# Fitting antibody loops to the surface of TusC

The starting design is an antibody Fv that uses both of its chains to sit against TusC, a sulfurtransferase complex subunit from Methylococcales.

Target sequence: MKNFLFVLRHPPHEGMGIRESLDMVMTVAAFDQSVRVLFLDDGVFLLKLGQCTQNPNLKPTSPLFAALEIYDVEGLWVEQESLAERGLSLADLILPVQTIRREEMAFFLATADIVVAC

Starting design: VH: EVQLVQSGAEVKKPGESLKISCKGSGYKRTNSPIGWVRQMPGKGLEWMGDIYPNQDLPTYSEKFKVQVTISADKSISTAYLQWSSLKASDTAMYYCARTTIRLRLGRYIYFSYWGQGTLVTVSS VL: DIVMTQTPLSLSVTPGQPASISCRSSQSLSSPYTDTNVHWYLQKPGQSPQLLIYKVSNRASGVPDRFSGSGSGTDFTLKISRVEAEDVGVYYCSQSDLLTKTFGQGTKVEIK

Computed backbone of the complex, before any changes:
């Protein structure tokens, strides 16, 4: 069993939307792998665009969030500076996330066995 | 049930080496760290460092980074705290703790589970 | 490193009365870009520490609702609405991130 870290750097119009991206992640997790997801740079817009930020269906109790827990996805992570540089705050995001500082990034990446850029 | 079981109390002399252990059980495939915390007699808690056991990847408090070595053996779910040369000032209770709540996508940076402690006494 | 300073360092409380413990950080821990990683632990006499409150105000599993946490910026507070005999021990605030962690000095709570 390997720990996968998926790094999502691109906004929805340049790639898959948030649902499709998380479906891919859960497919890897279903193959008995440990998985984390990091939203970095323009990838943070995946957590805002495509859905209303005031929609209660996107709260931690949403079906998507529940599925992530069932598949043992270890967390959704965001770089704090990526948010700040784009004028976003945690309140703008549609899913609960864990955050790291840019100075922690090298160490964070080192805790993964496999890093997958998307 | 998550358990952290530490090795037994130690009585040592200054200059001796020591390696104490923390064995975890009751949890699956987590990439969360195990931390070590010192408590000197009658004093408060001091974070010494963490270890990511799967990668044998430690972090250290600046105070402790040259005083101890933190390591892990993933195959037996065990973390270690080691001194090459003990001093009388190393006399303390040493706790290990796990820094994760996996469920609900929580943060990995607070100590949810604690070992029973290992008392280390260093005296001439 | 961030320093966490607790006040008071000792507190003697009549059973059933409220108690309040303050924790001050050396720099602001509040941000619109992250949750505030301030936590509270209790070490009962002769026992290992146990988690009480995580991320300022969230009670850990099994922690009675008489315990509450609050605060922002540099100032954080743990409150016990009615102190019981089982609440005696030393309370520690803590801050953490991925690389480092810091504890306050501890506040000893005793029953009068």
């Amino acid at each position: 069993m390997k720990n996968f870290l998926f790094v999502l750097r691109h906004p929805p119009h340049e790639g898959m939307g948030i649902r499709e991206s998380l479906d891919m992640v859960m497919t890897v997790a279903a193959f008995d792998q440990s998985v984390r997801v990091l939203f970095l740079d323009d990838g943070v817009f995946l957590l805002k665009l495509g859905q209303c930020t005031q929609n209660p269906n996107l709260k931690p109790t949403s079906p998507l969030f529940a599925a992530l827990e069932i598949y043992d996805v270890e967390g959704l992570w965001v770089e704090q500076e990526s948010l700040a540089e784009r004028g976003l705050s945690l309140a703008d995001l549609i899913l609960p996330v864990q955050t790291i500082r840019r100075e922690e990034m090298a160490f964070f990446l080192a805790t993964a066995d496999i890093v997958v850029a998307c | 049930e998550v358990q952290l079981v530490q090795s037994g109390a130690e009585v040592k002399k200054p200059g001796e080496s020591l390696k104490i252990s923390c064995k975890g059980s009751g949890y699956k495939r987590t990439n969360s760290p195990i931390g070590w915390v010192r408590q000197m007699p009658g004093k408060g808690l001091e974070w010494m460092g963490d270890i990511y056991p799967n990668q044998d990847l430690p972090t250290y408090s600046e105070k402790f980074k040259v005083q101890v070595t933190i390591s892990a053996d993933k195959s037996i779910s065990t973390a270690y705290l080691q001194w090459s040369s003990l001093k009388a000032s190393d006399t303390a209770m040493y706790y290990c703790a796990r820094t994760t709540i996996r469920l609900r996508l929580g943060r990995y940076i607070y100590f949810s589970y604690w070992g029973q402690g290992t008392l280390v006494t260093v005296s001439s | 490193d961030i320093v966490m300073t607790q006040t008071p360092l000792s507190l003697s409380v009549t059973p059933g009365q409220p108690a309040s413990i303050s924790c001050r950080s050396s720099q602001s821990l509040s941000s619109p870009y992250t949750d505030t990683n301030v936590h509270w632990y209790l070490q009962k006499p002769g026992q290992s520490p146990q988690l009480l409150i995580y991320k300022v105000s969230n009670r850990a599993s099994g922690v009675p609702d008489r315990f509450s946490g609050s605060g922002s910026g540099t100032d954080f507070t743990l409150k016990i609405s009615r102190v019981e005999a089982e609440d005696v021990g030393v309370y520690y605030c803590s801050q953490s991130d991925l690389l480092t962690k810091t504890f306050g000095q501890g506040t000893k709570v005793e029953i009068k």

All structures here are modelled, so every effect on binding is a prediction and not a measurement. Antibody residues carry H: or L: for the heavy or light chain, target residues have no prefix, and numbering is sequential along each chain.

In CDR-H2, H:Y52, H:L57 and H:T59 gather around the target helix bearing F107 and T111, which L:L98 and L:L99 of CDR-L3 also touch. CDR-L1 lays L:Y33 against Q80, L83, A84 and L88. CDR-H1 reaches the target's N-terminus, while CDR-H3 stretches from the acidic E69 and D72 to the strand holding Q98.

## CDR-H3, CDR-H1 and CDR-L3

What does a larger side chain do in H:I101F? Computed binding goes up. The isoleucine has no stable partner, whereas the phenylalanine rests against E74, probably thanks to its longer reach and flat face. Nearby, H:L103 picks up E69 and takes over G75 from H:L105. This design becomes the parent sequence, the best so far and the basis for the next step.

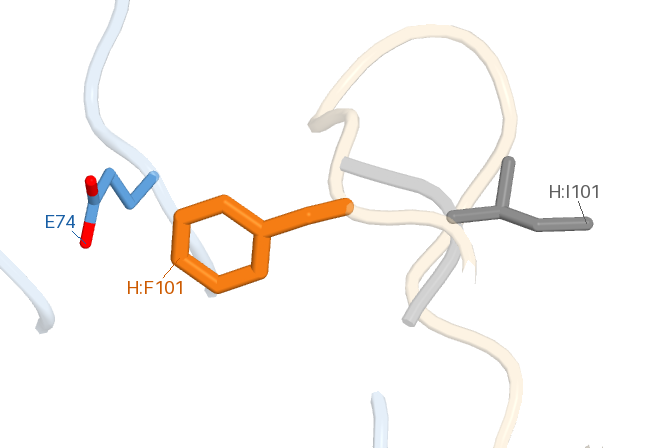
H:I101F beside E74, with the old side chain in gray, the new one in orange and the target in blue. The close-ups each come from a single predicted structure, whose polar contacts are dashed; a bond that most other predictions lack is treated as absent in the text.

How does the conservative pair H:R29K/L:L98I fare? Predicted affinity increases, and both swaps are kept. In the parent sequence, H:R29 forms salt bridges with D72 and E74; the lysine instead lies against M1 and D32 and hydrogen-bonds to the A29 backbone. L:I98 gives up F107 and a backbone hydrogen bond to E104 but reaches W77 and I100, suitable company for a hydrophobic side chain. New hydrogen bonds also link H:T30 to E74 and H:R104 to the P60 backbone. Either swap could be responsible.

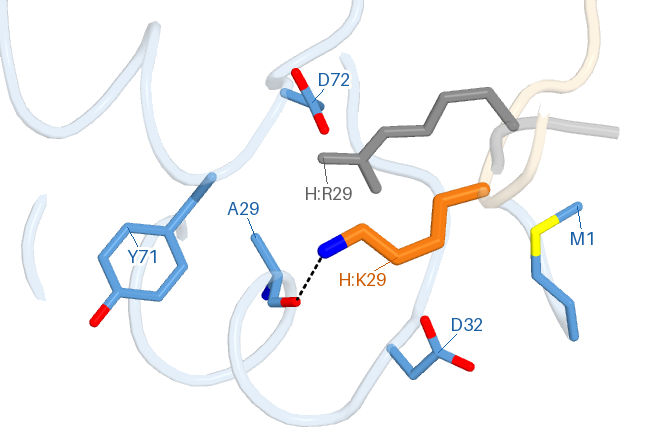
H:R29K near M1, A29, D32 and D72, with the old binder laid onto the new pose.

## CDR-H2 and the light-chain loops

What happens with the smaller polar residues of H:Y52D/H:N54S? They are predicted to weaken binding greatly. H:Y52 covers F107 and T111, while H:N54 only grazes M1. The variant cannot be placed reliably on the target, but trading an aromatic ring for a charge beside F107 is a plausible cost.

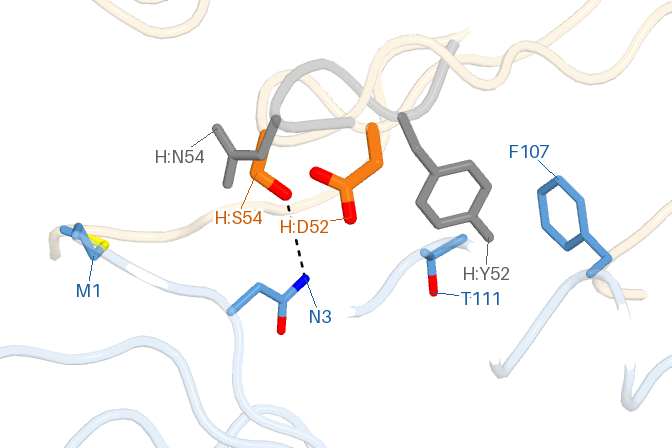
H:Y52D/H:N54S with M1, N3, F107 and T111.

Does the size of the ring matter in L:Y33W? Computed binding goes down sharply. Tryptophan keeps the tyrosine's contacts with Q80, L83 and A84 and adds a backbone hydrogen bond to T99, but it loses L88, and H:R104 lets go of P60. The bulkier ring may sit awkwardly on this patch.

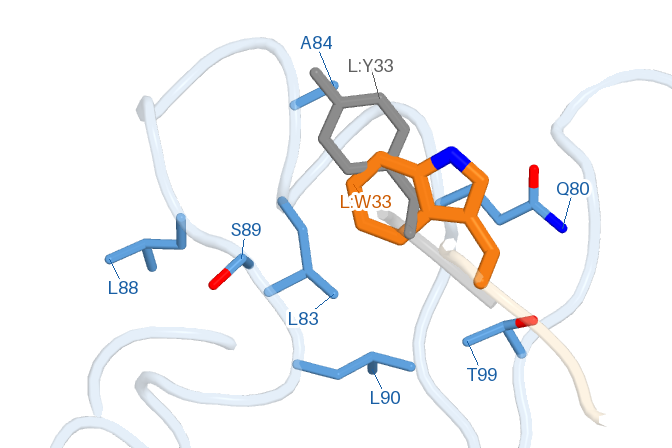
L:Y33W among Q80, L83, A84, L88 and T99.

What comes of removing a charge with L:D97S? Predicted affinity decreases steeply. The aspartate has mixed surroundings, pairing with R101 while lying close to the like-charged E104. Serine would remove both attraction and repulsion. With no trustworthy model of the complex, the contacts do not settle why it fares so poorly in this parent sequence.

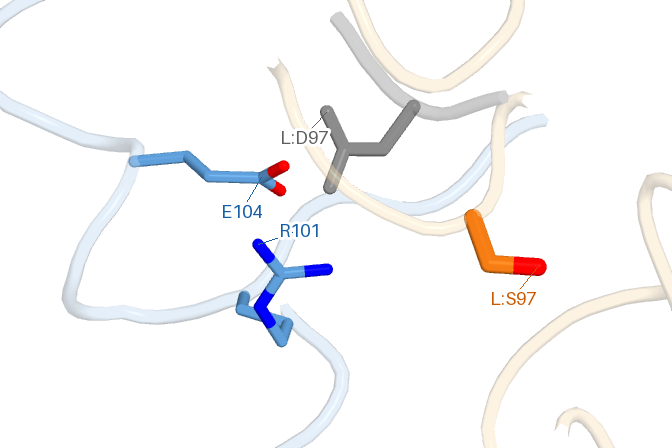
L:D97S beside R101 and E104, with the variant laid onto the earlier design's pose.

How does a polar ring behave in H:L57H? It is predicted to weaken binding substantially. Leucine touches F107, A110 and T111, and histidine loses T111. Contacts gained elsewhere, H:K28 with D72 and a salt bridge from H:R102 to E69, do not compensate. This largely nonpolar helix face seems to suit leucine's shape and oiliness better.

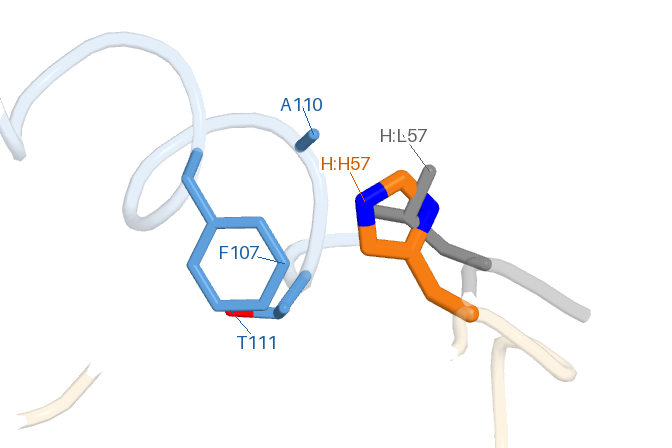
H:L57H against F107, A110 and T111.

What if L:D35L/L:I98K removes one charge and adds another? Computed binding goes far down. L:D35 only brushes L90, but L:I98 nestles against W77, I100 and F108, where a lysine's charge would probably be costly to bury. No dependable pose emerges, and the two effects cannot be separated.

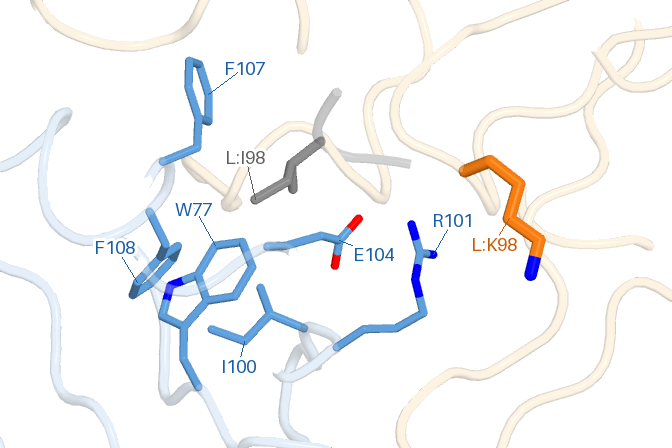
L:I98K near W77, I100, E104 and F108, with the variant laid onto the earlier design's pose.

And if one side chain shrinks while another grows, in H:L57S/L:Y33W? Predicted affinity decreases greatly, and the antibody's placement becomes uncertain. The tryptophan is already unfavorable alone, and serine is probably too small and polar to replace leucine's coverage of F107, A110 and T111.

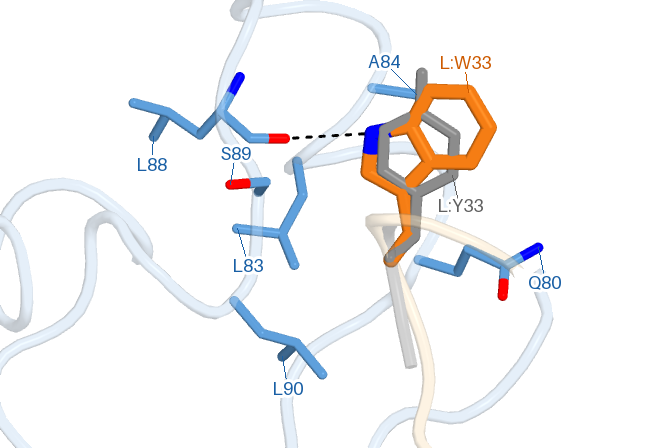
L:Y33W with Q80, L83, A84 and L88.

Where does H:P58R/L:L99V lead? Computed binding goes down. The proline lightly touches F107, and the arginine finds no lasting partner. At L:99, the shorter valine holds on to F107 but no longer reaches E104, and L:T34 stops resting against T99. Lost packing could explain this, as could a CDR-H2 loosened by losing its proline.

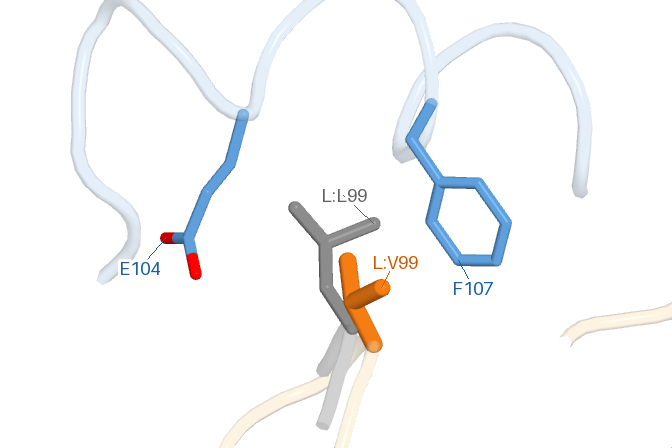
L:L99V beside E104 and F107.

## CDR-H1, CDR-H3 and their neighbors

What is the effect of H:N31D/H:N54D/H:R104K/H:G106N? The combination is predicted to weaken binding severely. In the parent sequence, H:N31 hydrogen-bonds with E74 and the T111 backbone, and H:R104 forms a salt bridge with E69, while H:N54 and H:G106 hardly meet the target. Added negative charge near an acidic surface may hurt, as may losing a flexible glycine, but there is no reliable structure to check.

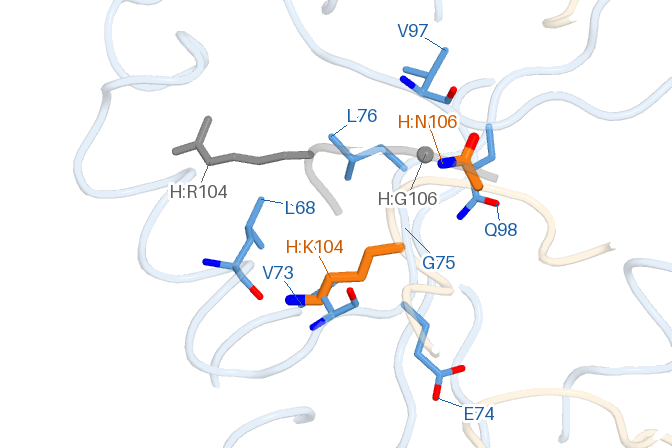
H:R104K/H:G106N near L68, E74, G75 and Q98, with the variant laid onto the earlier design's pose.

What about H:K29R/H:R107Q/L:D35E/L:D97S? Predicted affinity increases, and all four swaps enter the parent sequence. The contacts offer little explanation. The restored H:R29 keeps M1 but drops D32 and A29, H:Q107 lacks the arginine's backbone hydrogen bond to Q98, and H:T30 releases E74. L:E35 just skims L90, V97 and T99, and L:S97 sheds both the R101 salt bridge and the repulsion from E104. Since L:D97S is so costly alone, its effect evidently depends on the surrounding sequence.

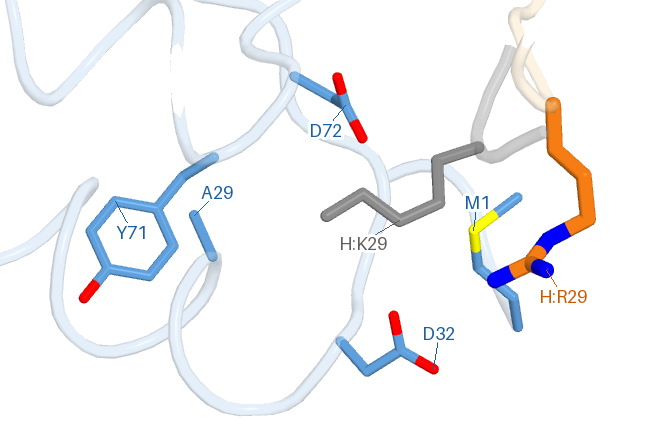
H:K29R with M1, A29, D32, Y71 and D72.

## Along CDR-H2

What does removing a side chain do in H:D56G? Computed binding goes down a long way. Neither residue holds a contact with the target, yet the antibody shifts: H:N31 loses N3 and E74, and H:F101 also leaves E74. The aspartate may support a loop shape that the more flexible glycine cannot maintain.

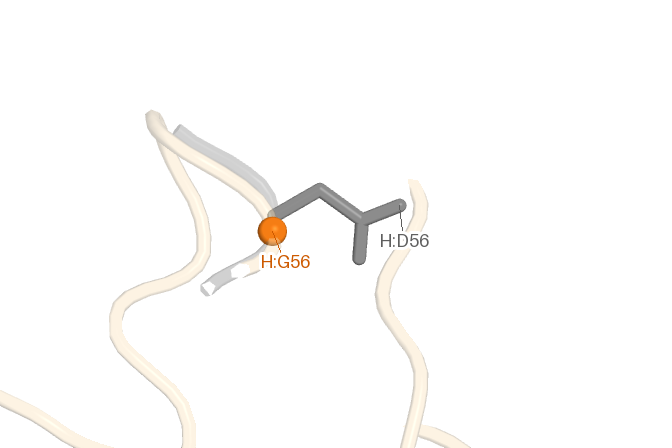
H:D56G, with no target residue close enough to be drawn.

How much difference does a methyl group make in H:T59S? Predicted affinity decreases sharply. Threonine leans on F107, and serine keeps the hydroxyl but lacks the methyl that probably makes that contact. This remains an inference, because the variant's pose is unresolved.

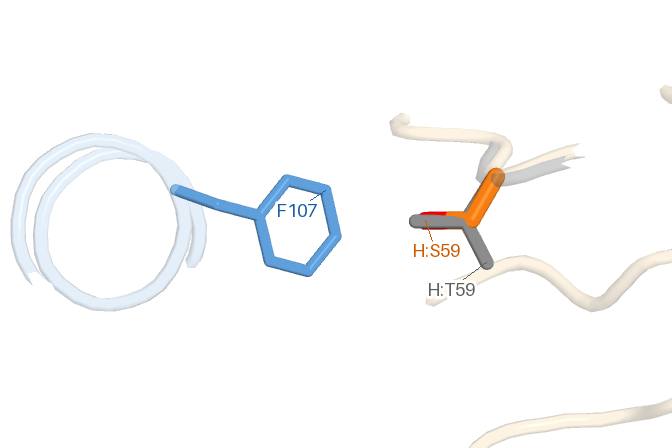
H:T59S beside F107, with the variant laid onto the earlier design's pose.

## From CDR-H3 across to CDR-L1

How does CDR-H3 respond to H:L105A/H:F111K? The pair is predicted to strengthen binding and is carried forward. Neither old residue has a stable target contact in the parent sequence, nor does H:K111, but the backbone of H:A105 hydrogen-bonds to E69. H:F101 moves from E74 to W77, which H:Y108 vacates. H:R102 settles against D72, H:T30 regains E74, and H:R104 loses its salt bridge to E69. The benefit may come from the loop resettling, with either swap as the trigger.

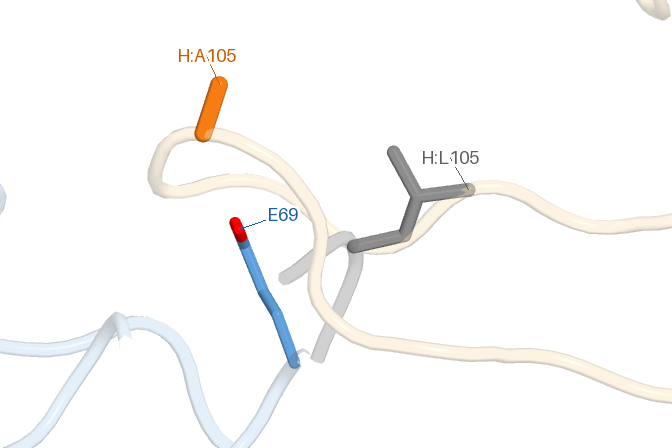
H:L105A beside E69, with the old binder laid onto the new pose.

What follows from H:L103M/H:Y108F/L:T34H/L:E35N? Computed binding goes down heavily. The antibody moves, none of the new residues keeps a steady contact, and CDR-H1 loses hydrogen bonds. Beforehand, H:L103 touches P96, H:Y108 hydrogen-bonds to the L76 and P96 backbones, L:T34 hydrogen-bonds to T99, and L:E35 is peripheral. Phenylalanine lacks tyrosine's hydroxyl, making it one plausible cause among several.

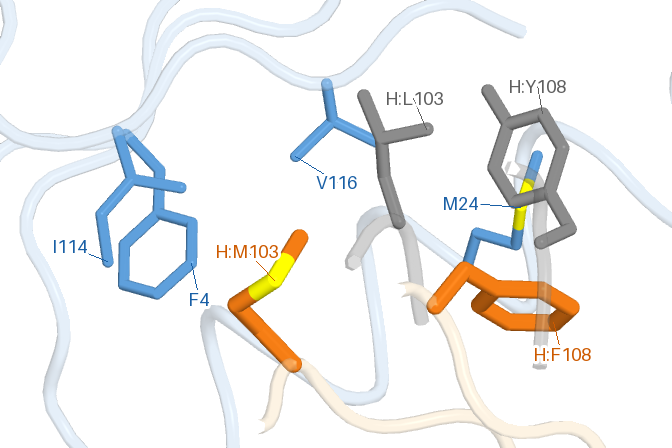
H:Y108F/H:L103M with F4, M24, I114 and V116, with the old binder laid onto the new pose.

How do the aromatic swaps H:Y52F/H:L57Y/H:T59Y/H:Y108W turn out? Predicted affinity decreases by a wide margin, and no convincing pose is found. The three CDR-H2 positions all touch F107, so extra rings could crowd one another. Tryptophan would also struggle to copy the hydrogen bonds of H:Y108.

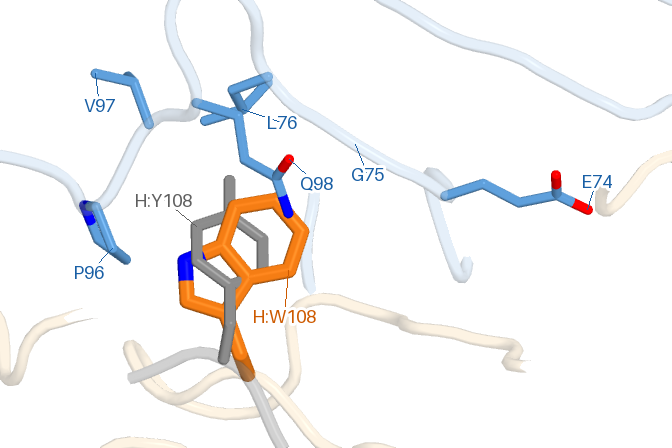
H:Y108W among G75, L76, P96, V97 and Q98.

What does a more polar CDR-L1 bring in L:P32S/L:Y33N? Computed binding is essentially unchanged, and the parent sequence stays. Serine preserves proline's hydrogen bond with L90, which runs between backbones. Asparagine retains L83 and A84 but gives up Q80, L88 and S89, and the hydrogen bonds from L:T34 to T99 and H:R29 to A29 disappear. At least alongside L:S32, the tyrosine ring seems less important than its broad contact suggests.

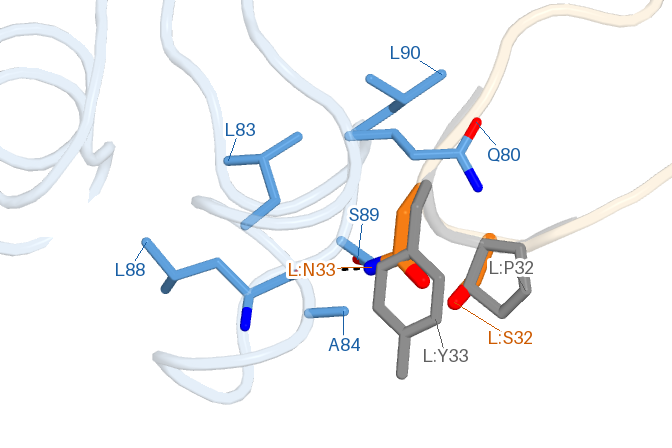
L:P32S/L:Y33N with Q80, L83, A84, L88, S89 and L90.

## What TusC asks of a binder

The best design comes from the H:L105A/H:F111K step, and its predicted binding is far stronger than that of the start. It carries H:I101F/H:L105A/H:R107Q/H:F111K and L:D35E/L:D97S/L:L98I, with H:29 back at its original arginine, and its interface is modelled with confidence.

Final design: VH: EVQLVQSGAEVKKPGESLKISCKGSGYKRTNSPIGWVRQMPGKGLEWMGDIYPNQDLPTYSEKFKVQVTISADKSISTAYLQWSSLKASDTAMYYCARTTFRLRAGQYIYKSYWGQGTLVTVSS VL: DIVMTQTPLSLSVTPGQPASISCRSSQSLSSPYTETNVHWYLQKPGQSPQLLIYKVSNRASGVPDRFSGSGSGTDFTLKISRVEAEDVGVYYCSQSSILTKTFGQGTKVEIK

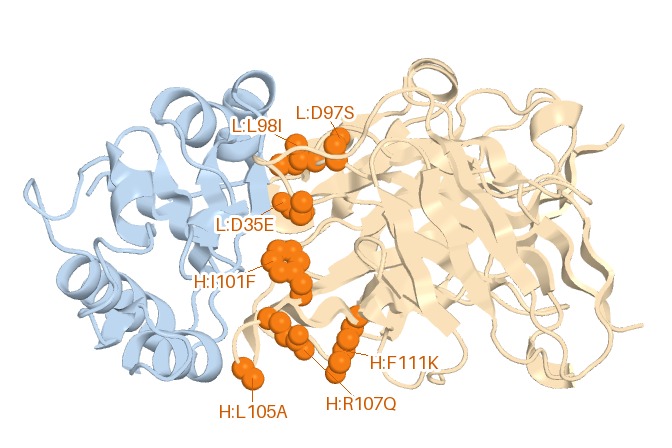
The final complex, with the target in pale blue, the binder in pale orange and side chains that differ from the start as orange spheres.

The predictions favor closely fitted, largely nonpolar contact with the F107 helix: a ring at H:52, leucine at H:57 and L:99, threonine at H:59 and a branched hydrophobic residue at L:98. Single swaps support H:L57 and H:T59 directly, while the others rest on combined changes.

In CDR-H3, they favor phenylalanine at H:101, which ends up against W77 and Q98, and probably tyrosine at H:108, whose hydroxyl can bond to the target backbone. Around the acidic D32, D72 and E74, the best model places arginines at H:29, H:102 and H:104, with hydrogen bonds from H:T30 and H:N31.

The predictions argue against tryptophan at L:33, although a smaller residue can be tolerated, and against glycine at H:56, even though that position lies off the target. Above all, they discourage trimming, crowding or adding charge to the side chains around F107 and F108.